Engineer: The target, an MGMT family protein from the Patescibacteria group, has this sequence: MRGQNFTFRVYGKVRQIPKGRVATYGQVAALLGAPRASRQVGWALNRLKPNTKVPWQRVLNREGRITIQNARATKDLQAALLRAEGVMVDFREDNYWVDLRRFQWHDQRQPAPRVEASRSSRPSSPSAS

The starting minibinder is: EEFEFEGMSEDEFYETVDEAVEFVRSYDGSEEDGMSQVRSVLYDLYSEKDADLVIERVRRRLQ

This is the structural model for those sequences.
């Protein structure tokens, strides 16, 4: 049963990206438990109809560059949709850019702080001033 | 046929070709629009050289 279940999982995950945030193709794939499936995320998003409610505009490549270039969607459209959501989109050198350090979605499913607990020593009070 | 990929393995190349062929064959639109979408995805993820090798093979498979 190839493709269809994963495609719907992609759409469901992309709907979870908050308004005003972005994710990369690889990030979406990793969040679905398939970190090597960036292509499949791309295929799924490129099957969407123009009138979709799936927020495909929130998915970018790992550079934060808007690269859509086809007859059904343009760089200008994706940039306009992101700007309408409060994402800063810079235009330089004939390309649109989003600062992923600033706007990339952090899935906030917060585990207990287990990793730091492995350092058993307690920090003394910080008195470095 | 010599494969001189920049970043793809041979297995990844064939997997990608198979995926792209299926995408185009099931695409709700013209074949050329489907190929345009394939190009978009591949250029986002791979070097132009590797992407073009995939695209060329996909076109042959669709004939």

Where does it sit?

Analyst: Structures and binding outcomes here are all computer predictions, not measurements. The binder's first helix lies against target R39, W43 and R47, offering E12, E15 and E19 to R39. Its second helix runs past target G42 and N46, reaching Y25 and loop residues N61, T67 and N70. This design is our reference until a trial improves on it.

Engineer: In the model, does E22D/S26Y tighten or loosen the complex?

Analyst: It loosens the predicted complex greatly, leaving no reliable pose. Binder E22 has no steady target contact, while S26 hydrogen-bonds to target R47. A bulky tyrosine may not fit where the serine does, though aspartate could also weaken the first helix.

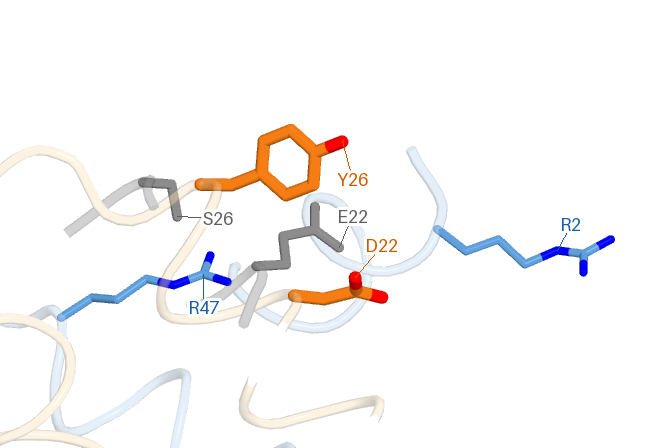
E22D/S26Y with target R2 and R47; in the close-ups, old side chains are gray, new ones orange and target residues blue. Dashes in these pictures mark polar contacts in a single prediction; the text follows the consensus of the predictions, so the two can differ.

Engineer: If we make T16D/E22S/S40N, do we lose affinity?

Analyst: Yes, predicted affinity falls sharply, and the binder's placement is uncertain. Binder T16 hydrogen-bonds to and packs against target R39, while S40 only grazes the loop from T67 to N70. Aspartate suits arginine's charge but lacks threonine's methyl group. All three replacements are also modest helix formers, so the cause may lie in the fold.

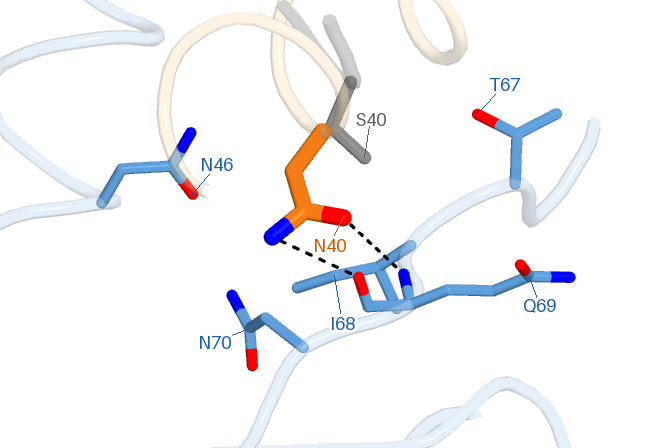
S40N with target N46 and T67 through N70.

Engineer: How does S26R/Q37K/L45P alter the way the binder recognises the target?

Analyst: Predicted recognition becomes far worse, with no dependable pose. Binder S26 bonds to target R47, Q37 to N70, and L45 rests against S38 and R39. Proline could disrupt the end of the second helix, and the new arginine could repel target R47.

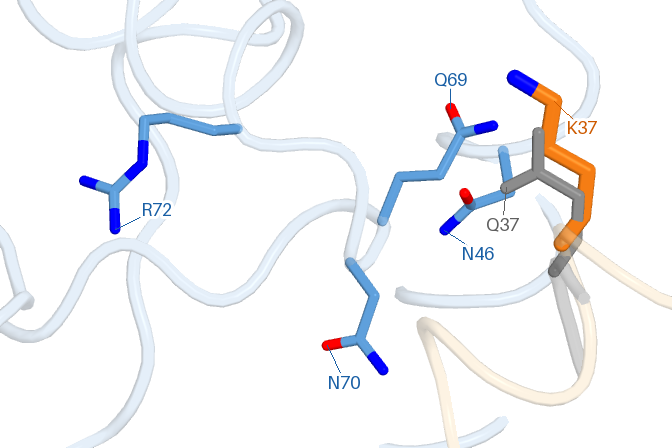
Q37K with target N46, Q69, N70 and R72.

Engineer: Suppose E12Q/F23H/S26L were present. Would this be a poorer binder?

Analyst: Yes, a much poorer one in the model, which cannot place it with confidence. The edits remove binder E12's charge beside target R39 and S26's hydroxyl beside R47. Binder F23 lies against target W43, N46 and R47, a surface that the smaller, more polar histidine may cover less well.

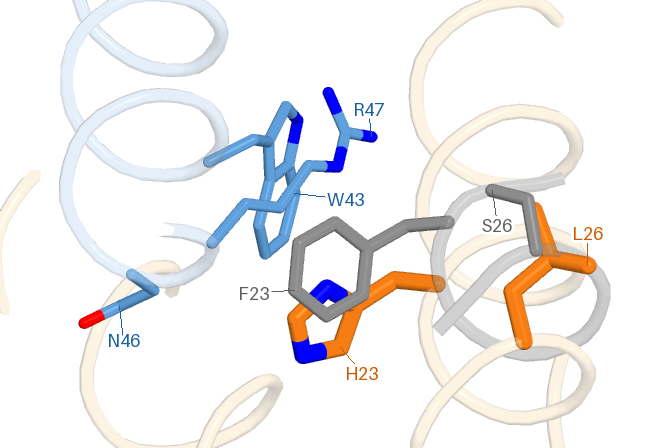
F23H/S26L with target W43, N46 and R47.

Engineer: Does E22K/Y46V make the modelled complex tighter or looser?

Analyst: Much looser, and no clear pose emerges. Binder Y46, just past the second helix, packs against and hydrogen-bonds to target R39. Valine has neither its ring nor its hydroxyl. That is a plausible cause, but E22K also makes the binder less negative toward an arginine-rich site.

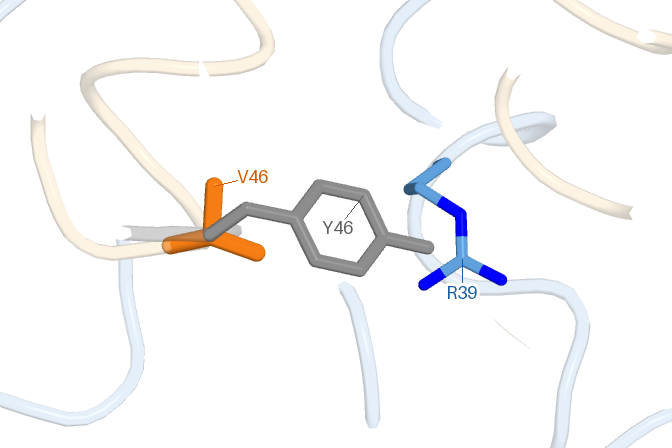
Y46V with target R39.

Engineer: Does E19D/A20W cost us affinity?

Analyst: Yes, predicted affinity drops steeply, with no trustworthy pose. Binder E19 forms a salt bridge with target R39, hydrogen-bonds to Q40 and W43, and packs on W43. Aspartate keeps the charge but shortens the reach. Binder A20 also sits against W43, where tryptophan may lack room.

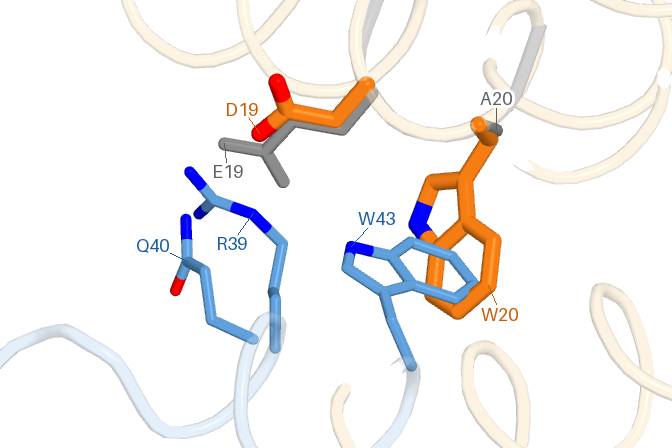
E19D/A20W laid onto the reference pose, with target R39, Q40 and W43.

Engineer: What does E22Q/Q37H/V38Y do to recognition?

Analyst: Recognition is predicted to worsen greatly, and the docking is unresolved. Binder V38 meets target W43, and tyrosine could crowd that contact. Histidine may also fail to reproduce binder Q37's packing on target N46 and hydrogen bond to N70.

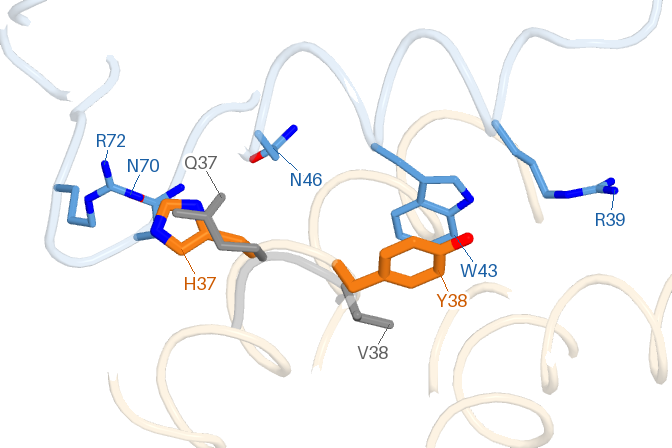
Q37H/V38Y laid onto the reference pose, with target R39, W43, N46, N70 and R72.

Engineer: Would F23L/Y27L/Y46I leave us with a poorer binder?

Analyst: Yes, far poorer by prediction, without a settled pose. Binder F23 covers target W43, Y27 brushes N46 and R47, and Y46 holds R39. Flat rings pack well against tryptophan and arginine, so branched aliphatic groups may be poor substitutes, though no single swap is isolated.

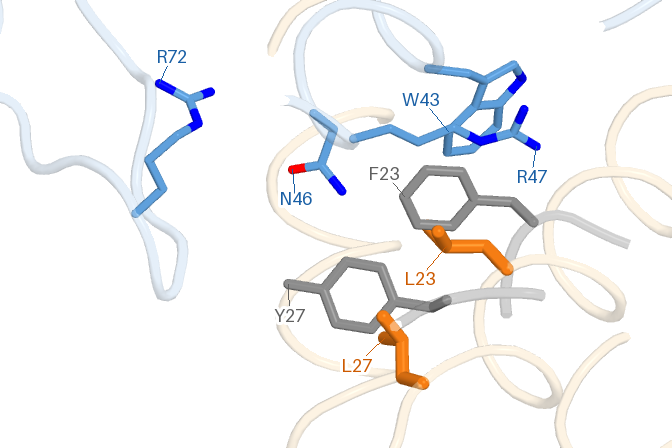
F23L/Y27L with target W43, N46, R47 and R72.

Engineer: In the model, does E12F/V41E tighten or loosen the complex?

Analyst: It loosens the predicted complex severely, leaving the pose in doubt. Binder E12 gives up its salt bridge to target R39. Binder V41 sits snugly against target G42 and W43, so glutamate would probably bury a charge on a nonpolar surface.

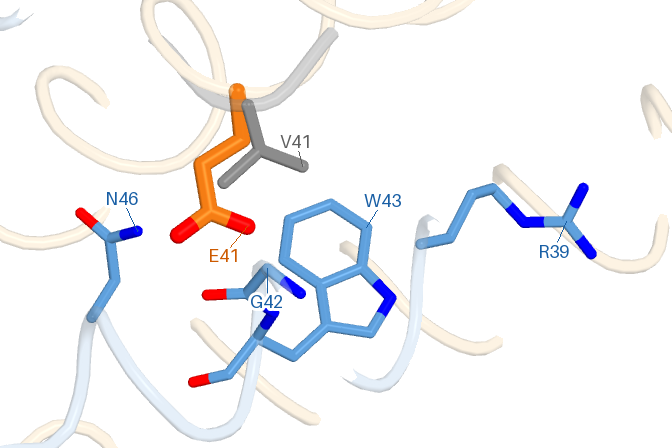
V41E laid onto the reference pose, with target R39, G42, W43 and N46.

Engineer: If we make E12I/E15F/S36Q, do we lose affinity?

Analyst: Yes, computed affinity falls a long way, with no convincing placement. Binder E12 and E15 both pair with target R39, and their hydrophobic replacements cannot balance its charge. That seems likelier to matter than the edit at binder S36, which only skims target Q69 and N70.

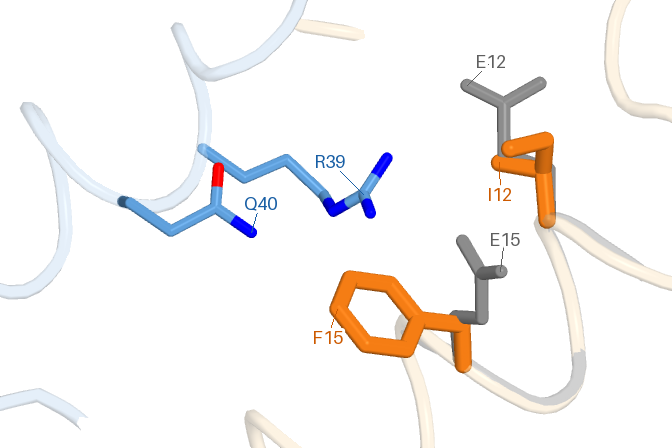
E12I/E15F laid onto the reference pose, with target R39 and Q40.

Engineer: How does E2N/S40T alter recognition?

Analyst: Predicted recognition improves, and this design becomes the reference. Binder position 2 has no steady target contact before or after. Where binder S40 only grazes the target loop, T40 packs against N46 and I68 and hydrogen-bonds to N70. Threonine keeps the hydroxyl and adds a methyl group, plausibly filling a small gap, although it is not tested alone.

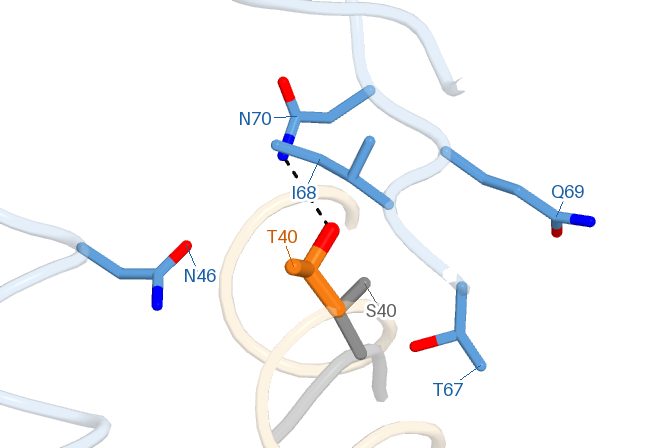
S40T with target N46 and T67 through N70.

Engineer: Suppose E12D/D44Y/Y46L were present. Would the binder be poorer?

Analyst: Yes, much poorer in the model, with no reliable pose. Binder E12 is only marginally in contact with target R39 in this reference. But binder D44 hydrogen-bonds to target Y25 and T67, an arrangement tyrosine may be too large to preserve, and leucine cannot supply Y46's hydroxyl to R39.

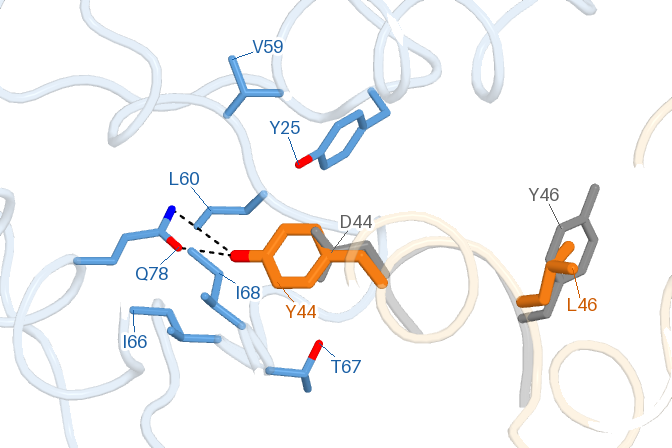
D44Y/Y46L with target residues including Y25, T67 and I68.

Engineer: Does E19Y/A20Y/Q37Y tighten or loosen the modelled complex?

Analyst: It loosens it greatly, and the binder finds no definite position. Binder E19 loses the charge that pairs with target R39, a large ring replaces A20 against W43, and Q37 loses its amide beside N70. Crowding and lost polar contacts could both contribute.

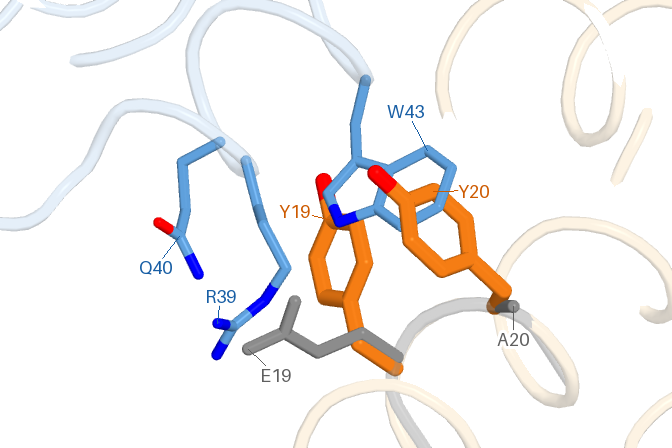
E19Y/A20Y laid onto the reference pose, with target R39, Q40 and W43.

Engineer: Do we give up affinity with T16D/Q37W?

Analyst: Yes, a great deal of predicted affinity, and the pose is uncertain. Binder T16's fit against target R39 changes, while rigid tryptophan may struggle to follow Q37 between target N46 and N70. T16D also appears in an earlier poor variant, but never alone.

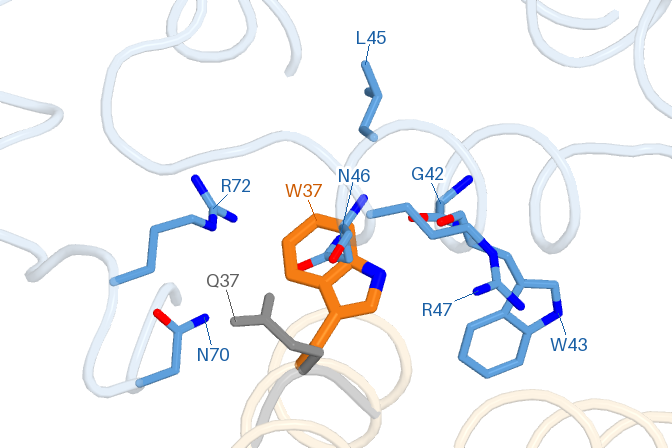
Q37W laid onto the reference pose, with target residues including W43, N46, N70 and R72.

Engineer: How does F3L/Q37R/L45F change recognition?

Analyst: Predicted recognition improves greatly. This becomes the reference, carrying E2N/S40T with it. Binder R37 trades glutamine's hydrogen bond to target N70 for bonds to the backbone of N46 and L48, and packs against N46, N70 and R72. Binder F45 meets target Y25, S38 and R39 as leucine does, with a broader face. Binder position 3 stays without steady contact. Elsewhere, binder D44 gains packing and a hydrogen bond with target N61, while T16 stops packing on R39.

Arginine's reach and branched hydrogen-bond donors may outweigh the like charge of nearby target R72. Lysine lacks that geometry, though its trial also carries a proline. F45 may share the credit.

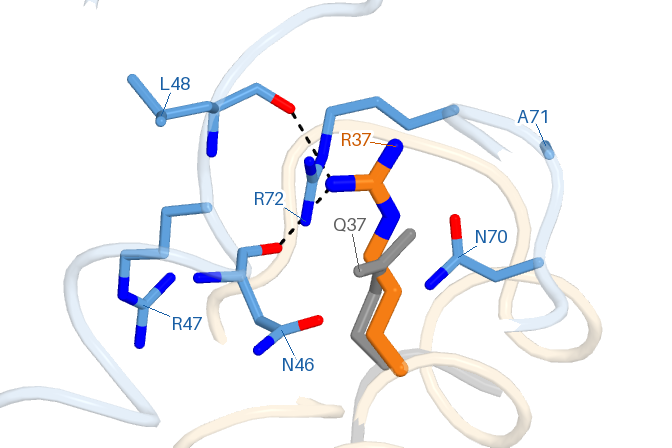
Q37R with target N46, R47, L48, N70, A71 and R72.

Engineer: Would E15D/T40Y/D44T make this a poorer binder?

Analyst: Yes, a far poorer one by prediction. Binder D15 only grazes target R39, losing glutamate's salt bridge. Binder Y40 gives up threonine's contacts with target I68 and N70, instead bonding to Y25 and packing on N46, T67 and Q69. Binder T44 keeps the hydrogen bond to T67 but loses those to Y25 and N61. Although binder R37 is no longer close to target R72, the new contacts apparently cannot replace the old polar network.

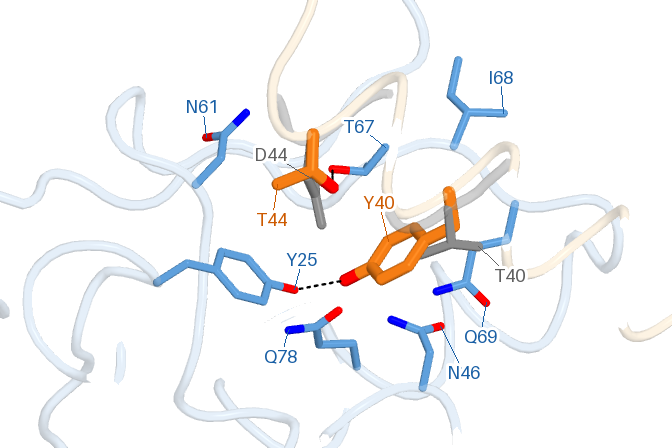
T40Y/D44T with target residues including Y25, N46, N61, T67, I68 and Q69.

Engineer: In the model, does E19S/S26N/R37D tighten or loosen the complex?

Analyst: It loosens the predicted complex greatly, leaving no credible pose. Aspartate might seem suited to target R72, but it cannot donate binder R37's hydrogen bonds to the backbone of N46 and L48. Serine also lacks binder E19's charge and reach toward target R39, and S26N alters the partner of R47.

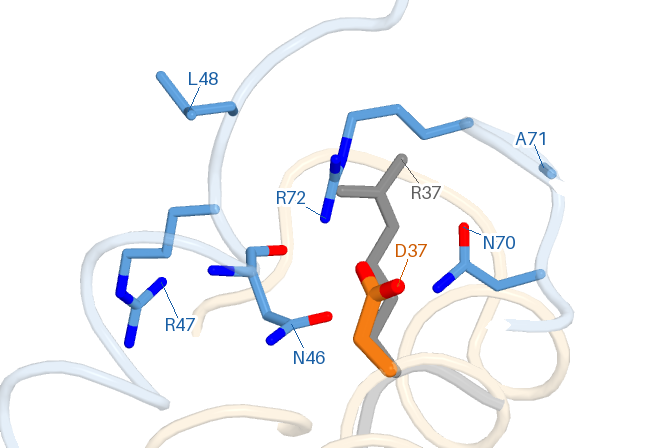
R37D laid onto the reference pose, with target residues including N46, L48, N70 and R72.

Engineer: Which design comes out best overall?

Analyst: The one carrying E2N/F3L/Q37R/S40T/L45F. It is predicted to bind far better than the start, with a confidently modelled interface. Its sequence is: ENLEFEGMSEDEFYETVDEAVEFVRSYDGSEEDGMSRVRTVLYDFYSEKDADLVIERVRRRLQ

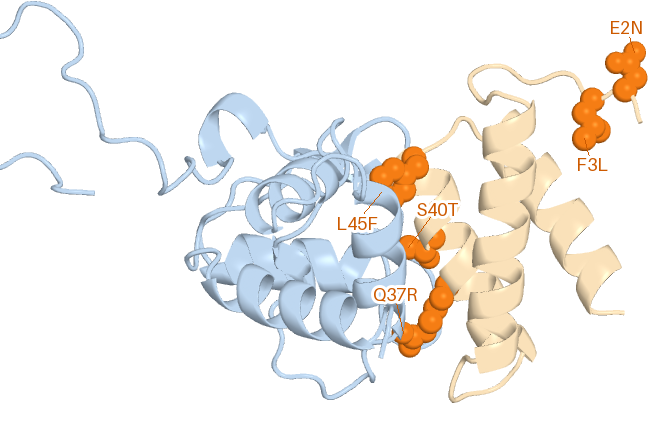
The final complex, with the target pale blue, the binder pale orange and side chains that differ from the start as orange spheres.

Engineer: What does this target want from a binder?

Analyst: Every trial combines edits, so preferences at single positions are inferences. Around target R39, the predictions favor glutamates at binder 12, 15 and 19, with tyrosine at 46 and phenylalanine at 45. Against target W43, they favor compact A20, V38 and V41 alongside aromatic F23. At the edge, binder S26 supplies a small polar partner for target R47, and D28 an acid for K49.

Along the second helix, they favor arginine at binder 37 to reach the target backbone, threonine at 40 beside target I68 and N70, and aspartate at 44 to link target Y25, N61 and T67. They disfavor shortening or neutralising the acids around R39, forcing large rings into tight positions, burying a charge at binder 41, and putting proline in the second helix.